The target was a RidA family protein from Pseudomonadota: MSTTLRKIGGSARFSAIASHGGQVHLAGQVSQLKDGDIIAQSDDVFAKVDALLAEAGTDRGQIISVQVWLSDMGDYAGFNQAWDSWVSGIAPPTRVCVEARLAQPFYKVELLVIAAAPVEALAG

The starting nanobody, numbered sequentially rather than by an antibody scheme: EVQLVESGGGLVQPGRSLTLSCAASGFFSRIRFVGWYRQAPGKQRELVAAIFGEGTNYADSVKGRFTISRDNAKNSIYLQMNSLRPEDTALYYCAAFSKSLYMMYWGQGTQVTVSS

Modelled complex:
Amino acid sequence: MSTTLRKIGGSARFSAIASHGGQVHLAGQVSQLKDGDIIAQSDDVFAKVDALLAEAGTDRGQIISVQVWLSDMGDYAGFNQAWDSWVSGIAPPTRVCVEARLAQPFYKVELLVIAAAPVEALAG
Amino acid sequence: EVQLVESGGGLVQPGRSLTLSCAASGFFSRIRFVGWYRQAPGKQRELVAAIFGEGTNYADSVKGRFTISRDNAKNSIYLQMNSLRPEDTALYYCAAFSKSLYMMYWGQGTQVTVSS
């Protein structure tokens, strides 16, 4: 298990990935599909999460927890439809899903993901 | 900016093979995550196969039947689909993630229909 704090990608304002102590933390993920409904935006966000987890050497089966913000709770059922497909075939992570005003008016969903890092070989 | 265009879809009989191609333009050589997703009627989009760096990942339902590959010289991504089944019927999307632009790029999709 590495004790080194690593920060990868992102911008001058924030890192895309940070890892430490057996955990991987992703920056909040939103969709740039301005005309997408909740399902299209959720699928886009899930794919971005998949790509970032792969960059960090892990995968969606290793997700510990997900915080979900919806701009409109009227989208809860549509979000869950996309979510159920995304977590199909794995033990799902812990989750909270709440309403919030997001940074741009067209964002319908934002995810904050924490995952387990790949297990390092234990000494001895 | 990356533009992705899929081709190679069509109607095929069960048990047959099909190769999907995805032509990429733009900054493709800088993309480390590429993949194929599919969306069956009435279902949500699911990951079928992906390449990240030198690694690959496959949905359990396609392991041993489908192979993803990438040709950087031709800026192309391929999905070889063998032993096709009716449940493989779907709209297949090529996808790429730009870490530098923090964006997922999607193609328009190519339809694969597996029936007698």

All structures and binding effects here came from computational prediction, not from laboratory measurement.

Serine in place of the binder's Phe33, together with arginine in place of Phe97, was a predicted loss for binding. Phe33 in CDR1 had rested on the target's Ala51 and Ala54, and Phe97 in CDR3 on its Lys48, Ala51 and Leu52. The variant could not be placed reliably. Polar side chains probably suited this largely nonpolar helical patch poorly, though neither substitution could be blamed individually.

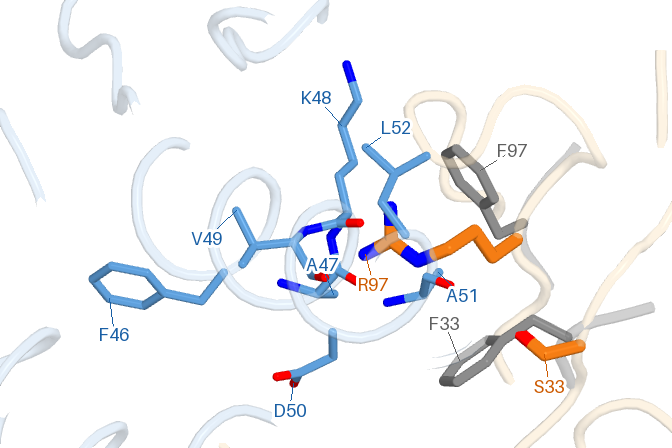
Ser33 and Arg97 overlaid on the parent pose near target Ala51, with old side chains gray, new ones orange and target residues blue. Throughout, dashed lines are the polar contacts of just the one model drawn; a bond that most other predictions lack is treated as absent in the text.

With isoleucine in place of Phe52 in CDR2, the interface was predicted to bind worse. The ring had lain against the target's Ala54 and Glu55. Isoleucine kept the hydrophobic character in a different shape, but no dependable pose emerged to explain the loss.

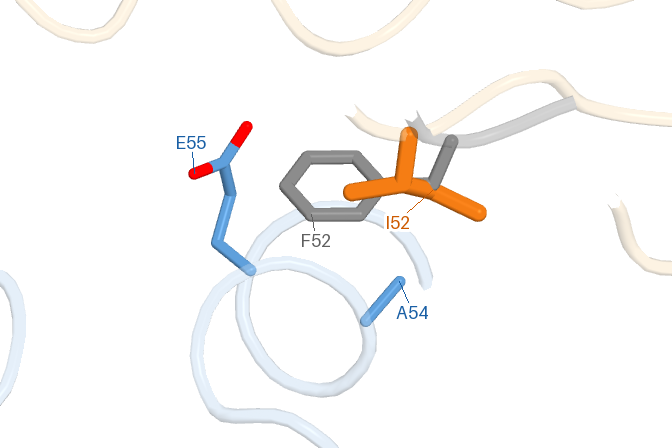
Isoleucine in place of Phe52, beside target Ala54 and Glu55.

The binder bearing phenylalanine in place of Tyr102 was expected to stick less well than the parent sequence. This CDR3 tyrosine had touched the target's Ala16 and Leu52 and made a backbone hydrogen bond to its Lys48. Only a hydroxyl was removed, yet the placement became uncertain, which those contacts did not account for.

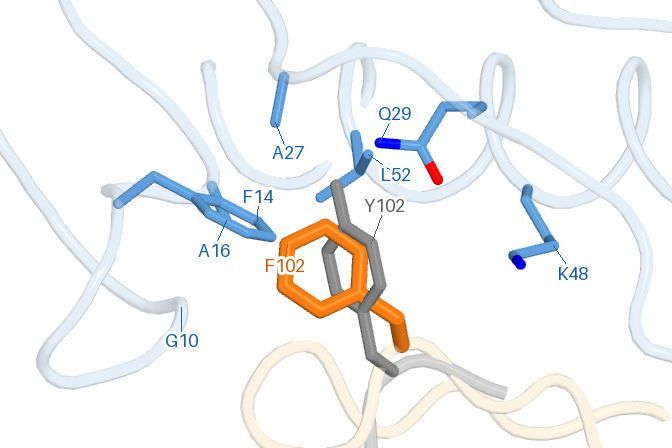
Phenylalanine in place of Tyr102, near target Ala16, Lys48 and Leu52.

The binder with aspartate in place of Phe33 underperformed the parent sequence in the prediction and had no trustworthy pose. The target's Ala51 and Ala54 had offered the ring methyl groups to lean on, and these presumably could not repay a carboxylate for the water it would shed.

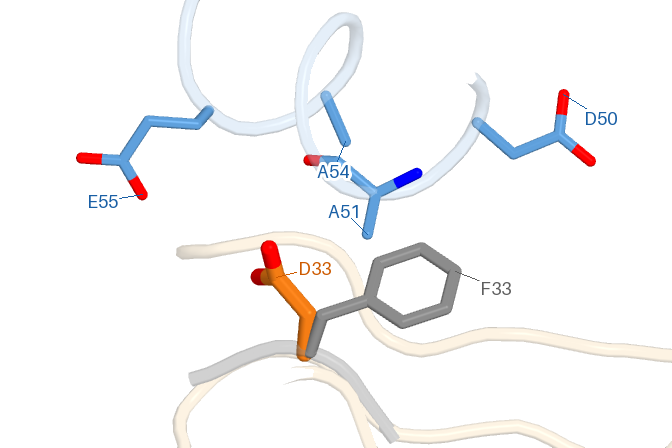
Aspartate in place of Phe33, overlaid on the parent pose near target Asp50, Ala51 and Ala54.

Predicted binding improved with leucine in place of Tyr102, and this variant became the parent sequence. Leucine kept the contacts with the target's Ala16, Leu52 and Lys48 and also reached its Phe14. Nearby, the binder's Lys99 gained packing against target Ile8 and a backbone-to-backbone hydrogen bond with Gly10. The smaller, branched side chain may have let CDR3 settle more snugly between strand and helix.

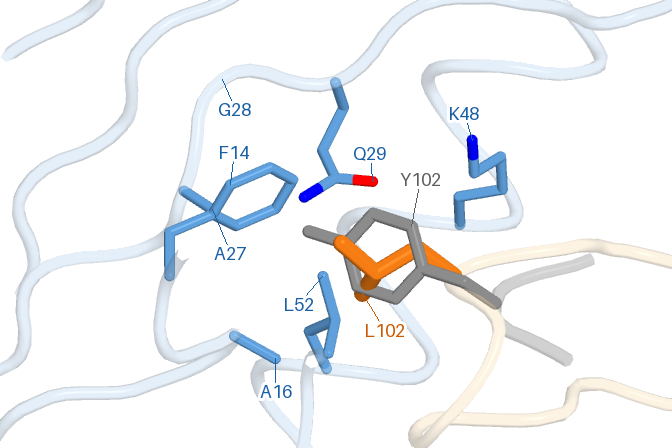
Leucine in place of Tyr102, among target Phe14, Ala16 and Leu52.

In the next step, tyrosine in place of Phe33 was a large gain for computed binding and was carried forward. The ring covered the target's Ala51 and Ala54 just as before, so the contacts did not explain the gain. One possibility was that the hydroxyl suited the polar rim of this patch.

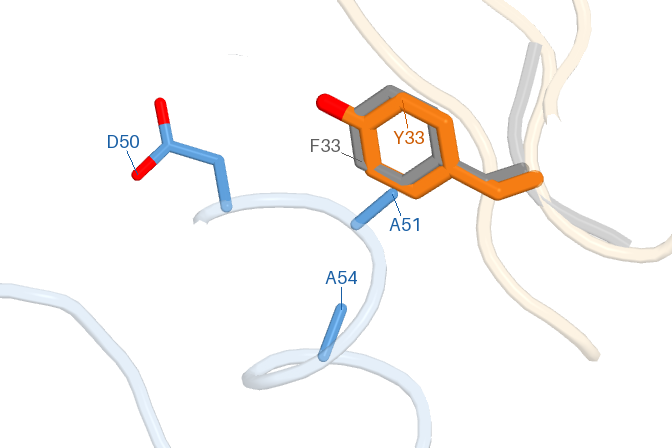
Tyrosine in place of Phe33, by target Asp50, Ala51 and Ala54.

For the variant with arginine in place of Tyr33, the modelled interface bound far worse, and no reliable arrangement was found. Despite acidic target residues nearby, a flexible, positively charged side chain apparently could not stand in for a ring over the two alanines.

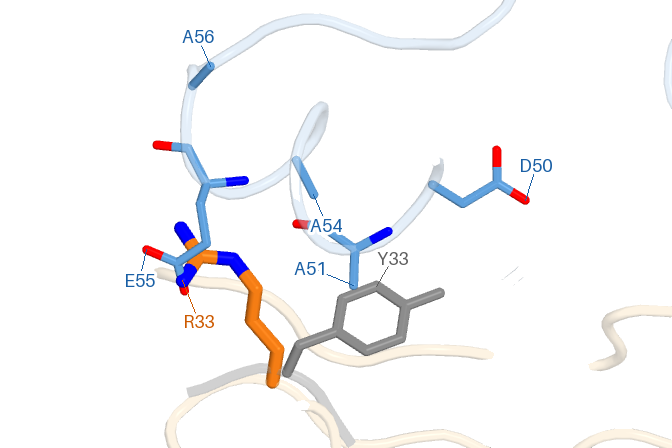
Arginine in place of Tyr33, overlaid on the parent pose near target Ala51, Ala54 and Glu55.

The binder bearing methionine in place of Phe97 and aspartate in place of Ser100 was predicted to stick far worse than the parent sequence. Met97 held on to the target's Ala51 and Leu52 but lost Lys48. Where Ser100 had only grazed the target's Gly10 and Ser11, Asp100 made a main-chain hydrogen bond with Gly10.

The pose shifted, bringing binder Leu101 onto target Ile8, Gly9 and Ala16. Meanwhile binder Tyr33 left target Ala54, and framework Gln44 lost its hydrogen bond to target Asp43 and its contact with Ala82. The new CDR3 contacts seemed a poor trade for that grip on the helices, though the two substitutions were not separated.

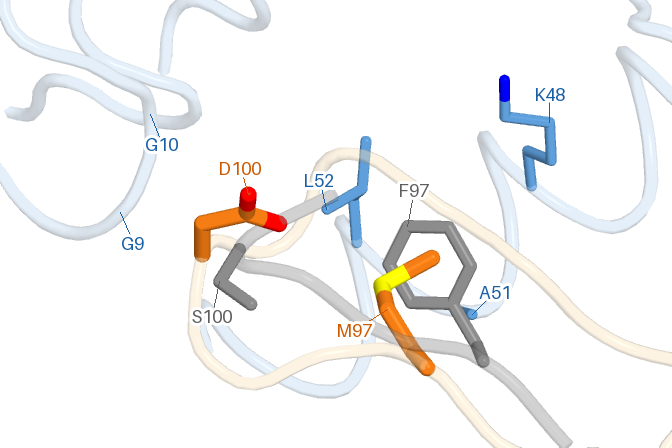
Met97 and Asp100 in place of phenylalanine and serine, near target Gly10, Lys48, Ala51 and Leu52.

With glutamate in place of Leu102, the binder fell far short of the parent sequence in predicted binding. The backbone hydrogen bond to target Lys48 survived, but packing against Phe14, Ala16 and Leu52 vanished. As the binder moved, its Lys99 lost target Ile8 and Gly10, and its Gln44 lost Asp43. This hydrophobic site probably could not accommodate a charge.

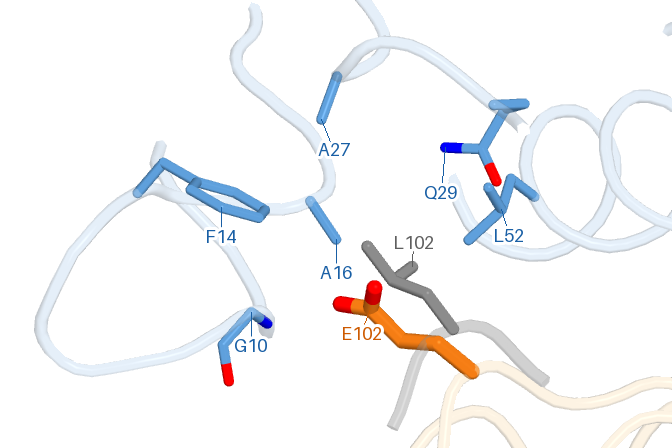
Glutamate in place of Leu102, near target Phe14, Ala16 and Leu52.

Computed binding deteriorated sharply with tryptophan in place of Met103 in CDR3. Both side chains lay against Gln32 in a target loop, so the contacts gave no clear reason. The bulky, rigid indole may have been harder to fit.

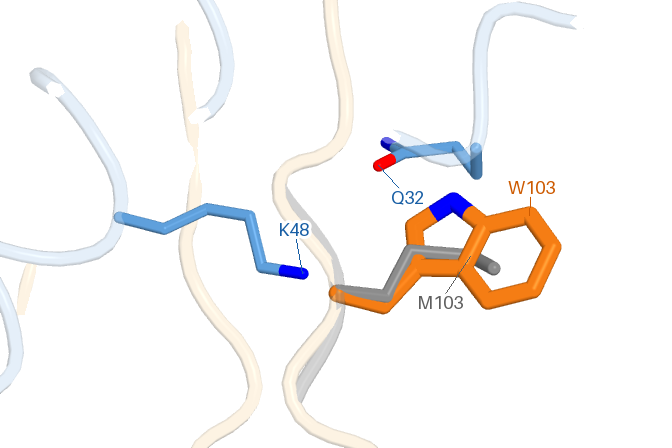
Tryptophan in place of Met103, beside target Gln32 and Lys48.

Leucine in place of Lys99, paired with isoleucine in place of Met103, was a predicted gain for binding, and both entered the parent sequence. Leu99 gave up the salt bridge to target Glu55 but still leaned on that residue, kept the backbone bond to Gly10 and exchanged Ile8 for Gly9. Ile103 only brushed the target's Gln32 and Lys48. That salt bridge thus appeared dispensable, although this step could not show which substitution helped.

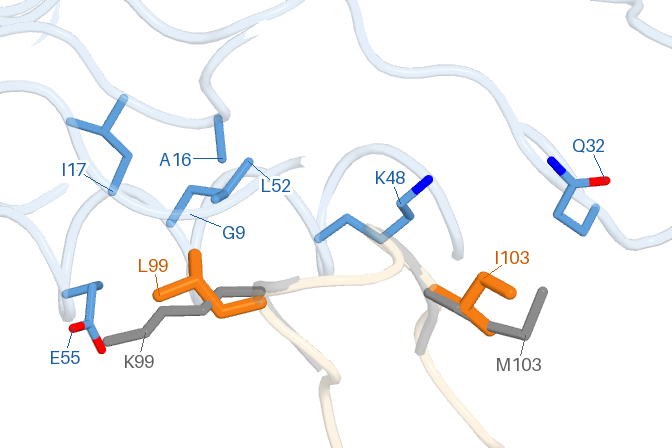
Leu99 and Ile103 in place of lysine and methionine, near target Gly9, Gln32 and Glu55.

With lysine in place of Arg32 and phenylalanine in place of Met104, the interface was predicted to bind far worse. Arg32 in CDR1 had formed a salt bridge with target Glu55, which lysine hardly reached. Phe104 in CDR3 added target Ala51 to its contacts with Ala47 and Lys48, and binder Leu99 gained Ala16. In the framework, however, Tyr37 lost target Ala47, Gln44 lost Ala82, and Trp106 lost its hydrogen bond to Asp44. The missing salt bridge, crowding by the new ring, or both could have been responsible.

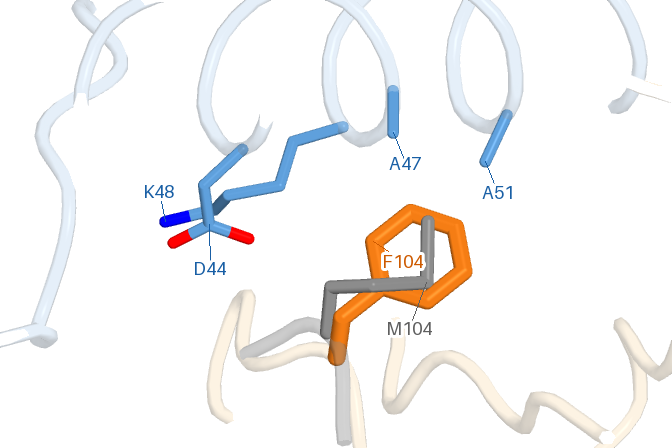
Phenylalanine in place of Met104, near target Asp44, Ala47, Lys48 and Ala51.

The binder bearing histidine in place of Tyr33 and valine in place of Phe97 was expected to stick far less well than the parent sequence, and its position on the target was uncertain. Both larger rings had covered the target helix around Ala51, so shrinking them together likely left too little nonpolar contact.

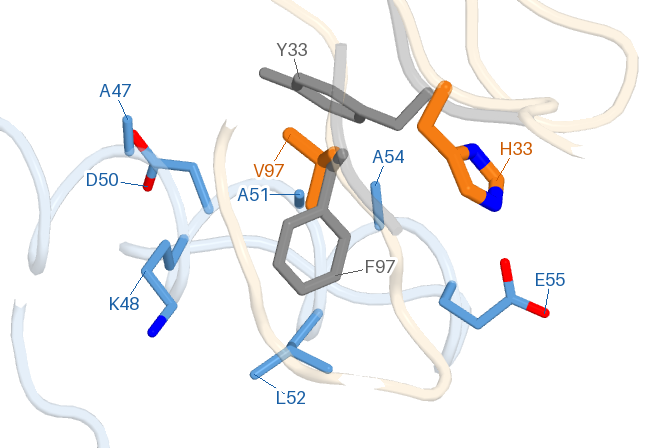
His33 and Val97 in place of tyrosine and phenylalanine, overlaid on the parent pose near target Ala51, Leu52 and Ala54.

The binder with tyrosine in place of Leu102 underperformed the parent sequence by a wide predicted margin. Leucine had nestled against the target's Phe14, Ala16 and Leu52, whereas restoring the original residue gave no convincing pose. This supported the idea that the site preferred a compact aliphatic group.

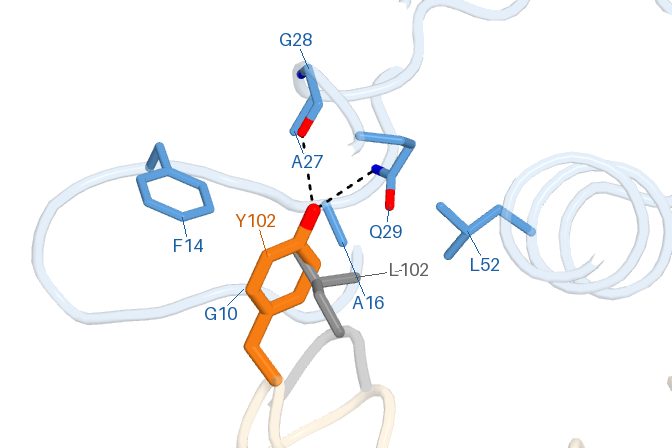
Tyrosine in place of Leu102, near target Phe14, Ala16 and Leu52.

Modelled binding remained comparable with glycine in place of Ser100, so the parent sequence kept serine. Either residue only skimmed the target's loop at Gly10 and Ser11, suggesting that the serine side chain contributed little.

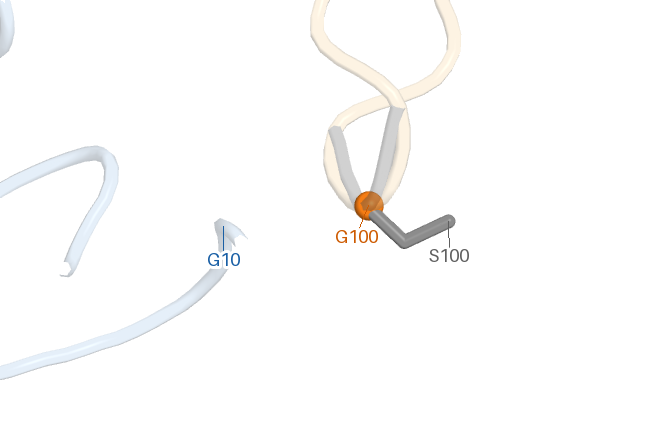
Glycine in place of Ser100, beside target Gly10.

Valine in place of Phe52 was a gain for predicted binding and was kept. It met the same target residues as the ring, Ala54 and Glu55, so an aromatic group seemed unnecessary. The contacts did not explain why valine helped when the similar isoleucine had hurt, but those steps began from different parent sequences, so context may have mattered as well as size.

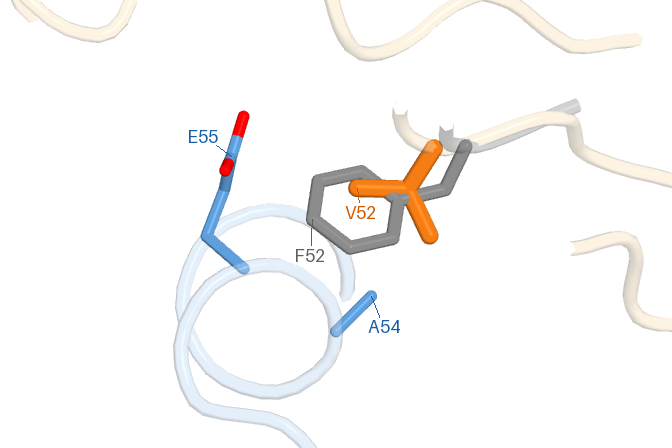
Valine in place of Phe52, beside target Ala54 and Glu55.

The best design overall carried Tyr33, Val52, Leu99, Leu102 and Ile103, and was predicted to bind far better than the start, with a confidently modelled interface: EVQLVESGGGLVQPGRSLTLSCAASGFFSRIRYVGWYRQAPGKQRELVAAIVGEGTNYADSVKGRFTISRDNAKNSIYLQMNSLRPEDTALYYCAAFSLSLLIMYWGQGTQVTVSS

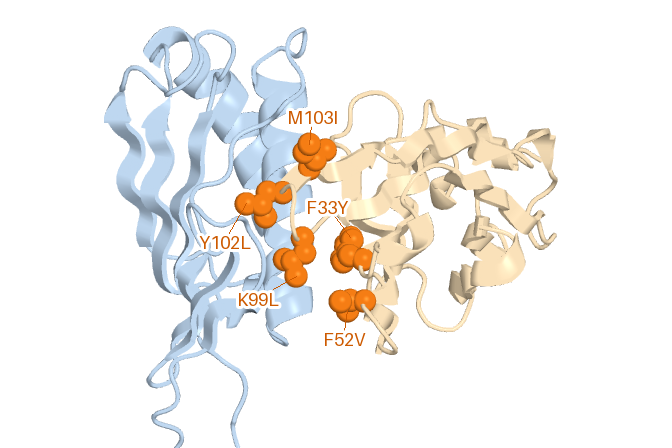
The final complex, with the target pale blue, the binder pale orange and side chains that differ from the start as orange spheres.

Taken together, the predictions favored a binder that covered the target's helical face from Ala47 to Glu55 with mostly nonpolar side chains. That meant an aromatic ring at binder position 33, preferably tyrosine, with phenylalanine retained at 97 and valine at 52. At 102 they favored leucine, against target Ala16 and Leu52. Leu99 and Ile103 were supported only as a pair, while position 100 accepted serine or glycine.

Around this core, the favored design kept Tyr37 and Met104 on target Ala47, the Arg32 salt bridge to target Glu55, and framework hydrogen bonds from Gln44 to target Asp43 and Gln81 and from Trp106 to target Asp44. The predictions argued against charges at 33, glutamate or aromatic rings at 102, tryptophan at 103, and extra CDR3 contacts that came at the expense of the framework's hold.